Q: The target is the molybdopterin synthase sulfur carrier subunit from Sphingomonadales.

Target sequence: MAIVDLVYFGHLREALGRDGERIDTPSHVLTIEDLLDWLAERGEPYHRLLADRGRVRAAVDRQHAGPDDSFFGAQEVALFPPPGAA

Starting nanobody, numbered sequentially: QVQLQESGGGLVQAGGSLRLSCTVSGRTSDSDYMGWFRQAAGKGREFVAAMSVDGDNTYHTDSVKGRFTISKDSAKNTMYLQMNSLKPEDTAVYYCAHINRRLRSSGGRRYFNWGQGTQVTVSS

Folding the sequences together gives this model.
């Protein structure tokens, strides 16, 4: 699909050792849930950080997104821990 | 509530052409997207092509670039997928979809609305 800027915040940024990355997702990655699954397939540390939906929140172009939401046509997808999580 | 109806699927030999149509009813925003997705037997749904409702932006997955063209007829609220040089690997159920991008009207969500699907079968 289109190229998107992926941005990591909080302990995700620290554990991944990067602020973000520019990605070009495969055609089967349609939703936020698909994106998290695809990133988790990279293995550790992505798998332990992103495989559990309850430990990750997303925003698409700075607006809240749920697991079944699209990021198509977005400039940026942010991933961050939910409030009160480390 | 957006409702979508696909048509134009069928059986065609490799190298042939088909044109799929998607008629859209219900309220949409110019910033929304409309697109074609497909699902082969035993596989998940995948992106094929999309365009913004205002027509300013179009996208095609790499495997169909140069062969498939998305377009629309705004007067008829109809979106098309022209499929040329069809290959057996293009065999799938093709879905028209609307992607809601207006947060006020969506309760803060960007989600897909799917059509019922139309079968395209490409024989060798």
């Amino acid at each position: 699909m289109a190229i998107v800027d992926l941005v990591y915040f909080g302990h995700l940024r620290e554990a991944l050792g990067r602020d973000g990355e520019r990605i070009d997702t495969p055609s089967h990655v349609l939703t936020i849930e698909d994106l998290l699954d695809w990133l988790a397939e990279r293995g550790e540390p992505y798998h332990r950080l992103l495989a559990d939906r309850g430990r990750v929140r997303a925003a698409v172009d700075r607006q809240h997104a749920g697991p079944d939401d699209s990021f198509f046509g977005a400039q940026e997808v942010a991933l961050f821990p939910p409030p009160g999580a480390a | 509530q957006v409702q979508l109806q696909e048509s134009g699927g069928g059986l065609v030999q490799a190298g042939g052409s088909l044109r799929l149509s998607c008629t859209v009813s219900g309220r949409t925003s110019d910033s929304d997207y409309m697109g074609w997705f497909r699902q082969a037997a035993g596989k998940g749904r995948e992106f094929v092509a999309a365009m913004s409702v205002d027509g300013d932006n179009t996208y095609h997955t790499d495997s169909v670039k140069g062969r498939f063209t998305i377009s629309k007829d705004s007067a008829k609220n109809t979106m098309y997928l022209q499929m040329n040089s069809l290959k057996p690997e293009d065999t799938a159920v093709y879905y028209c979809a609307h992607i809601n991008r207006r947060l006020r009207s969506s309760g803060g969500r960007r989600y897909f609305n799917w059509g019922q699907g139309t079968q395209v079968t490409v024989s060798s």

A: Every structure and binding effect here is a computational prediction, not a measurement.

Q: The first mutant combines Tyr33Asn in CDR1 with Arg110Pro in CDR3. Tyr33 lies against target Phe72 and Gly73. Arg110 touches target Val60, forms a salt bridge with Asp61 and makes a backbone hydrogen bond with Ser70. What happens?

A: Predicted binding is much weaker, with no reliable binding mode. Asparagine lacks the ring, and proline lacks both the charge and a backbone NH, so either could be responsible.

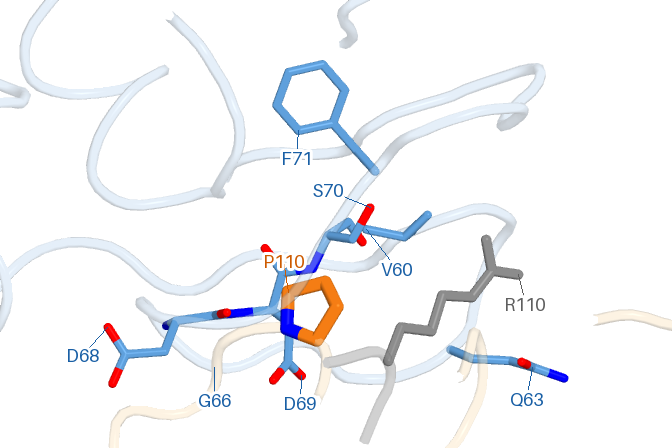
Arg110Pro is overlaid on the parent pose near target Val60, Asp69 and Ser70, with the old side chain gray, the new orange and the target blue. These views use one predicted model apiece and draw its polar contacts as dashes; some don't hold up in repeat predictions, and the text doesn't count them.

Q: What about Tyr33Arg alone, at that contact with target Phe72 and Gly73?

A: It is predicted to impair binding severely, leaving the nanobody's placement uncertain. A flexible, charged chain probably covers this patch less well than a ring.

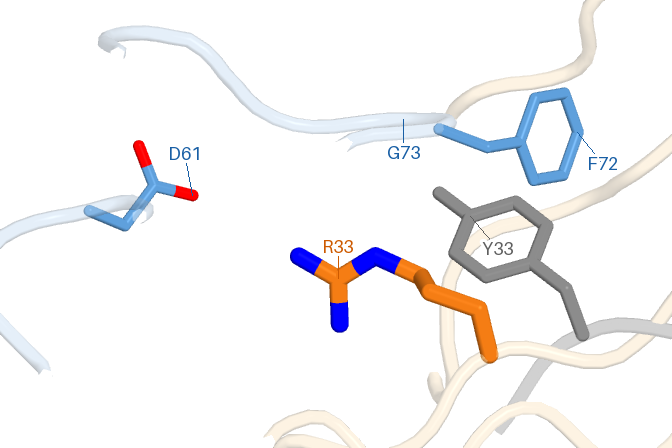
Tyr33Arg is shown with target Asp61, Phe72 and Gly73.

Q: Arg102 in CDR3 has no consistent target contact. How does Arg102Gly fare?

A: Predicted binding is stronger, and this becomes the parent sequence. Gly102 only grazes target Gln63, which hardly explains the gain.

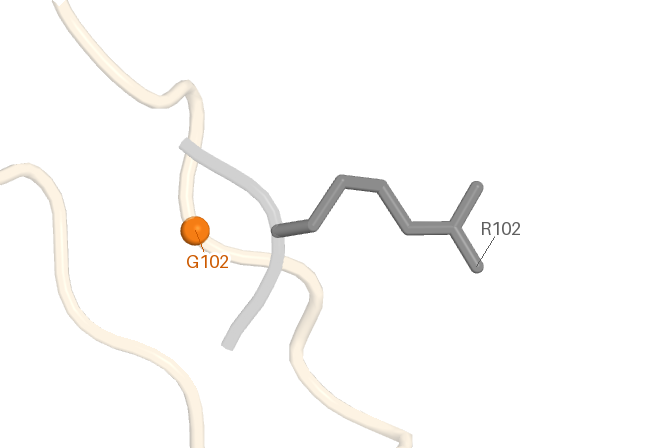
Arg102Gly is shown with no target residue close enough to draw.

Q: Next come Asp30Ser in CDR1 and Phe112Tyr in CDR3. Asp30 makes no steady contact, while Phe112 rests against target Leu30, Thr31 and Ser70.

A: The pair is predicted to improve binding, and both are kept. Tyr112 retains that packing and adds hydrogen bonds to target Ser70 and the Leu30 backbone, a plausible source of the gain, though this mutant cannot separate the mutations. The nanobody's Trp114 now meets target Leu30, while its Ser30 remains uninvolved.

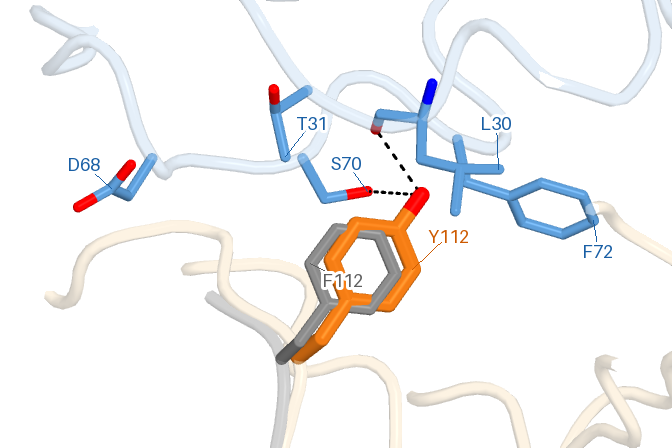
Phe112Tyr is shown with target Leu30, Thr31 and Ser70.

Q: Tyr112 now both packs and hydrogen-bonds at target Leu30 and Ser70. What does Tyr112Leu do?

A: Predicted binding is far weaker, and no dependable complex emerges. Leucine is hydrophobic but presumably cannot replace the flat ring and its hydroxyl.

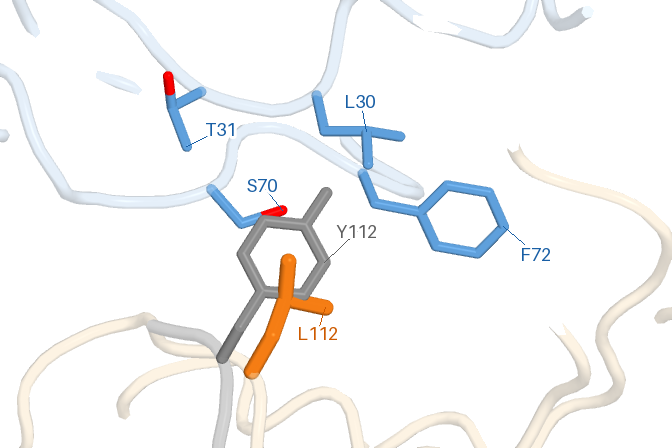
Tyr112Leu is shown with target Leu30, Thr31 and Ser70.

Q: And Ile99Trp, where the CDR3 isoleucine sits against target Phe72?

A: It is predicted to impair binding greatly. The arrangement becomes uncertain, perhaps because the bulky indole crowds Phe72.

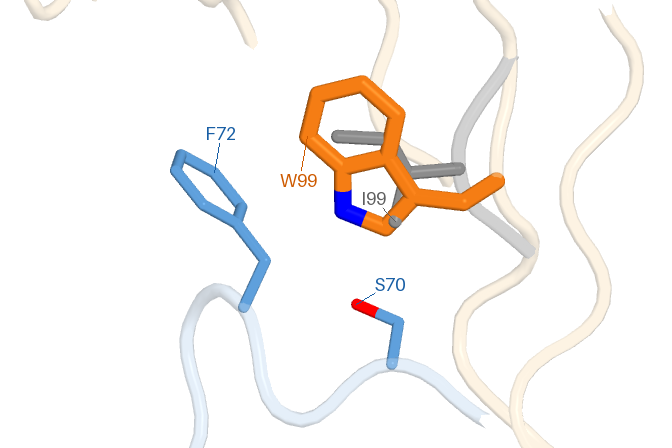
Ile99Trp is overlaid on the parent pose beside target Ser70 and Phe72.

Q: What of Tyr33Phe with Arg104Asn? In the parent sequence, Tyr33 contacts target Phe72, and Arg104 in CDR3 has no regular partner.

A: Predicted binding is stronger, so both join the parent sequence. Phe33 touches target Gly73 as well as Phe72, and Asn104 makes no steady contact. The hydroxyl at 33 seems dispensable, but either mutation could supply the gain.

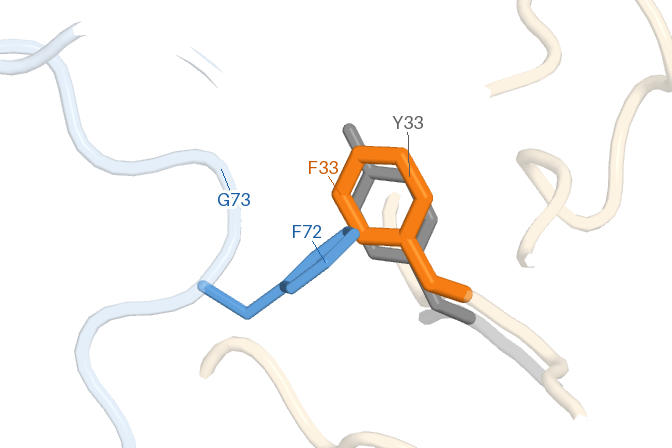
Tyr33Phe is shown with target Phe72 and Gly73.

Q: Arg109 in CDR3 forms a salt bridge with target Asp69, and Tyr112 engages target Leu30, Thr31 and Ser70. How about Arg109Asp with Tyr112Ser?

A: Together they are predicted to impair binding sharply, without a trustworthy pose. Asp109 might repel target Asp69, and serine removes the ring; their shares are unresolved.

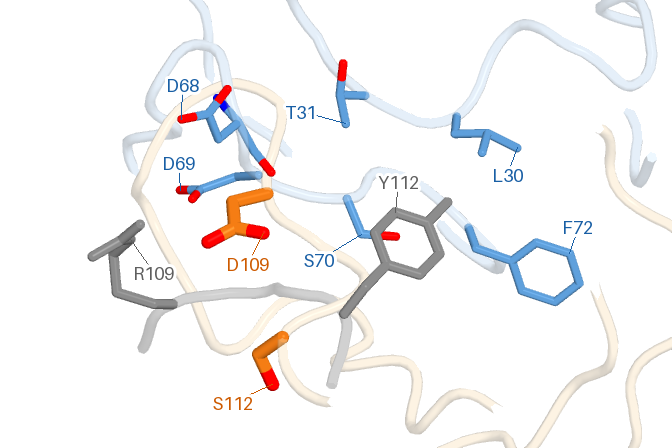
Arg109Asp and Tyr112Ser are overlaid on the parent pose near target Leu30, Asp69 and Ser70.

Q: Consider Arg109Asn with Arg110Ile. The arginines pair with target Asp69 and Asp61 respectively, and Arg110 also contacts target Val60, Ser70 and the Phe72 backbone.

A: Predicted binding is much weaker, with no settled orientation. Neutral side chains cannot form those salt bridges, which probably matters on this acidic surface.

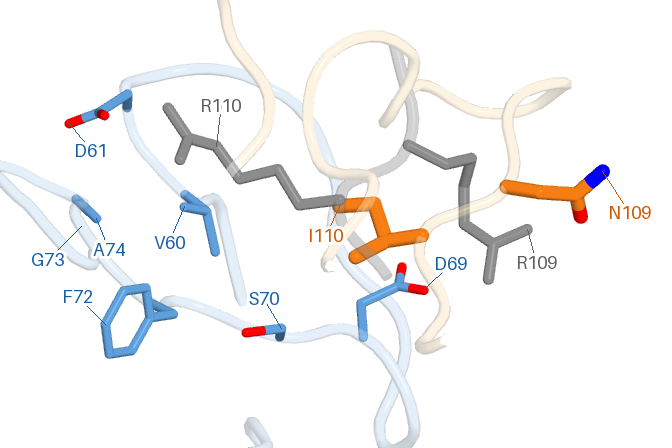
Arg109Asn and Arg110Ile are shown with target Val60, Asp61, Asp69 and Ser70.

Q: Tyr112 hydrogen-bonds to target Ser70 and the Leu30 backbone. What follows from reverting it with Tyr112Phe?

A: This is predicted to impair binding. Phe112 keeps the packing but loses those bonds, and the nanobody's Arg101 loses its hydrogen bond to the target's Gly73 backbone. This isolated change suggests that the hydroxyl contributes.

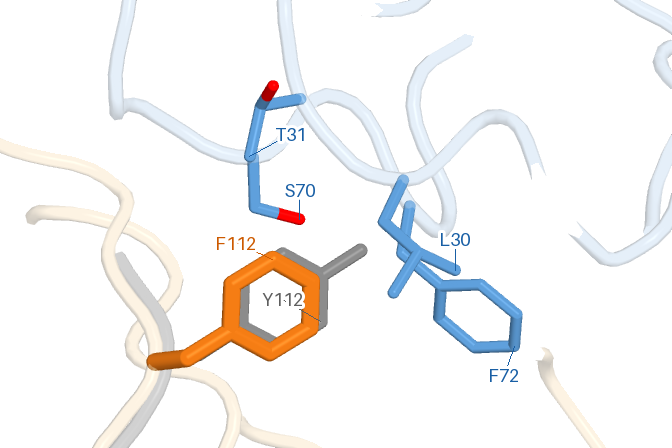
Tyr112Phe is shown with target Leu30, Thr31 and Ser70.

Q: Now take Phe33Asp with Asn104Tyr. Phe33 covers target Phe72 and Gly73, while Asn104 has no stable contact.

A: Predicted binding is far weaker, and the nanobody cannot be placed reliably. A charge beside target Phe72 is the likelier cause, echoing Tyr33Arg, although Tyr104 may contribute.

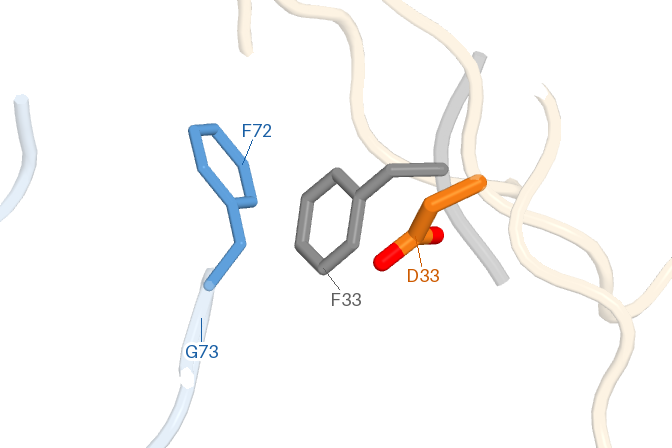
Phe33Asp is overlaid on the parent pose beside target Phe72 and Gly73.

Q: How does Ile99Thr affect things, given isoleucine's contact with target Phe72?

A: It is predicted to impair binding heavily, leaving the complex ill-defined. Threonine is smaller and more polar; with the tryptophan result, this suggests the site needs a nonpolar group of about isoleucine's size.

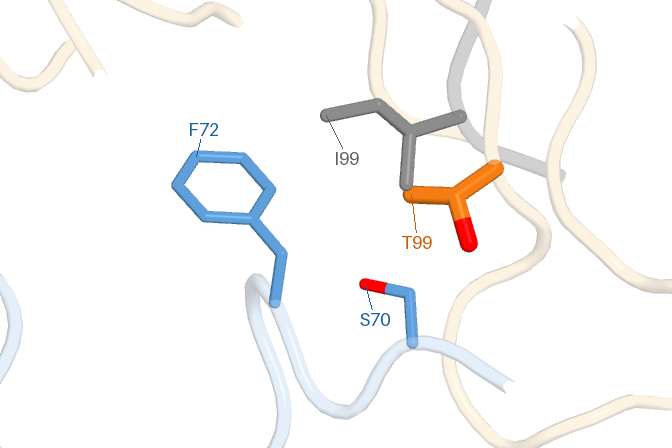
Ile99Thr is shown with target Ser70 and Phe72.

Q: Tyr59 in CDR2 touches target Ala2 and Phe72, and Gly108 in CDR3 brushes target Gln63. What about Tyr59Leu with Gly108Leu?

A: Predicted binding is weaker. Leu59 still meets target Phe72 but not Ala2, and Leu108 finds no steady partner. Shorter reach at 59 or lost flexibility at 108 could explain it.

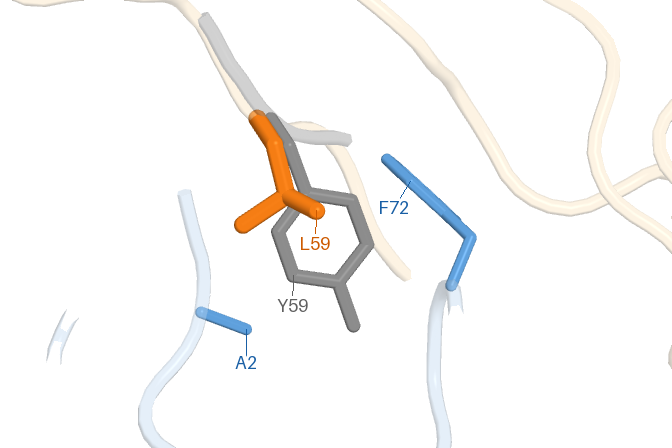
Tyr59Leu is shown with target Ala2 and Phe72.

Q: And Tyr112Ser by itself, replacing the ring against target Leu30, Thr31 and Ser70?

A: Predicted binding is much weaker, with no convincing binding mode, even with Arg109 intact. Serine's hydroxyl probably cannot reach the same partners, and the ring's packing is gone.

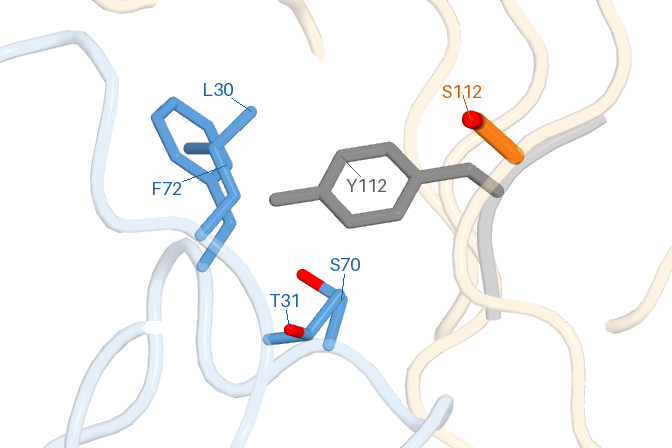
Tyr112Ser is shown with target Leu30, Thr31 and Ser70.

Q: What does Arg109Lys do at the salt bridge with target Asp69?

A: It is predicted to impair binding. Lys109 makes only glancing contact with Asp69, suggesting that arginine's reach and forked tip matter beyond its charge.

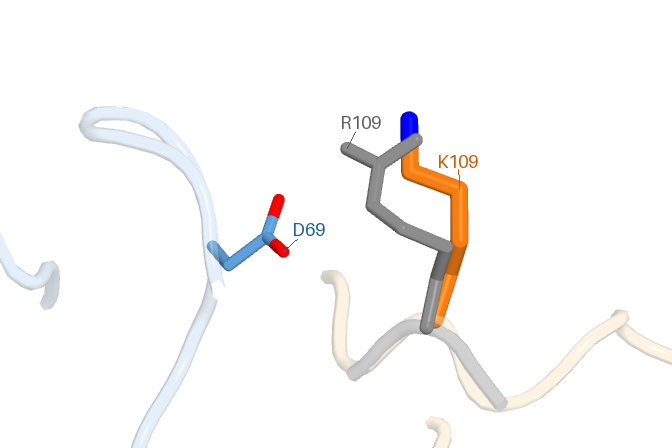
Arg109Lys is shown with target Asp69.

Q: Take Arg110Asn with Tyr112Trp. Arg110 engages target Val60, Asp61, Ser70 and Phe72; Tyr112 engages target Leu30, Thr31 and Ser70.

A: Predicted binding is far weaker. Asn110 keeps the backbone bond to target Ser70 and touches Asp69, but loses the salt bridge. Trp112 shifts to target Phe72, which the nanobody's Ile99 no longer contacts. The nanobody's Trp114 leaves target Leu30, and its Arg101 trades the target's Gly73 backbone for those of Ser70 and Phe72. Either lost charge or added bulk could drive this rearrangement.

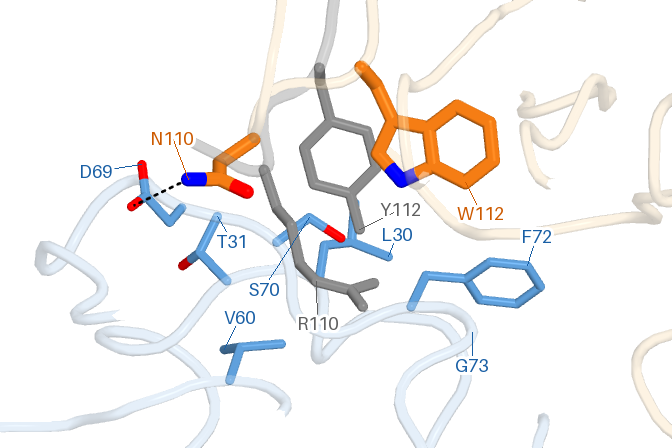
Arg110Asn and Tyr112Trp are shown with target Leu30, Asp69, Ser70 and Phe72.

Q: What about Ala50Trp in CDR2 with Tyr111Gln in CDR3? Ala50 sits against target Phe72, and Tyr111 skims target Ser70.

A: The pair is predicted to impair binding greatly. Trp50 only grazes target Phe72, and Gln111 brushes target Asp69. The nanobody's Tyr59 leaves target Phe72 for Met1, its Phe37 gains Phe72, its Gly102 backbone bonds to target Gln63, and its Trp114 loses target Leu30. Tryptophan may overfill the space around Phe72, though Gln111 could share responsibility.

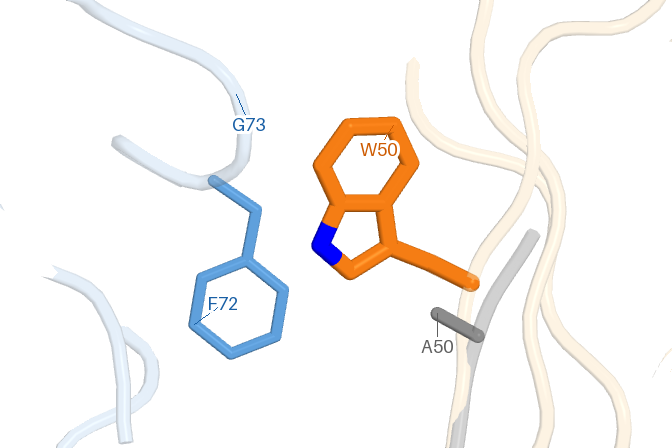
Ala50Trp is shown with target Phe72 and Gly73.

Q: Which design comes out best?

A: The one carrying Asp30Ser, Tyr33Phe, Arg102Gly, Arg104Asn and Phe112Tyr. Its predicted binding is much stronger than the starting nanobody's, with moderate confidence in the interface.

Final sequence: QVQLQESGGGLVQAGGSLRLSCTVSGRTSSSDFMGWFRQAAGKGREFVAAMSVDGDNTYHTDSVKGRFTISKDSAKNTMYLQMNSLKPEDTAVYYCAHINRGLNSSGGRRYYNWGQGTQVTVSS

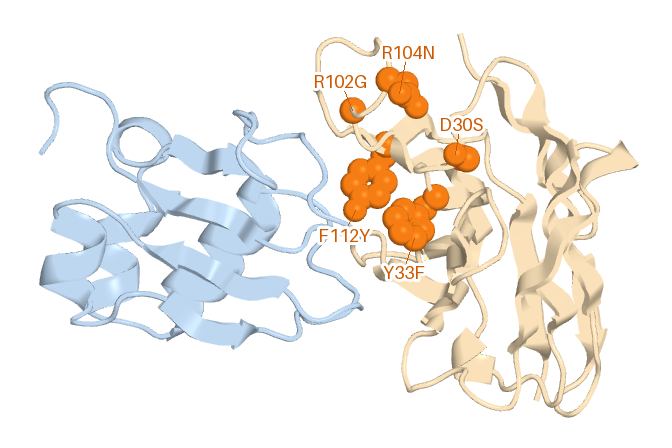
The final complex shows the target in pale blue, the nanobody in pale orange and the changed side chains as orange spheres.

Q: What does this target want from a binder?

A: The predictions favor a fitted hydrophobic pocket around target Phe72: a ring at nanobody position 33, isoleucine at 99 and, less certainly, alanine at 50 and tyrosine at 59. Framework Phe47 completes the pocket and, with Glu46, holds target Ser27, though neither is varied here.

They favor tyrosine at 112, packing and hydrogen-bonding at target Leu30 and Ser70, and glycine over arginine at 102. Target Asp69 suits arginine at 109, while target Asp61 pairs with the nanobody's Arg101 and Arg110, the latter mutated only in combinations.

They disfavor charge at 33, a bulky or small polar residue at 99, losing the ring or hydroxyl at 112, and replacing Arg109, even with lysine.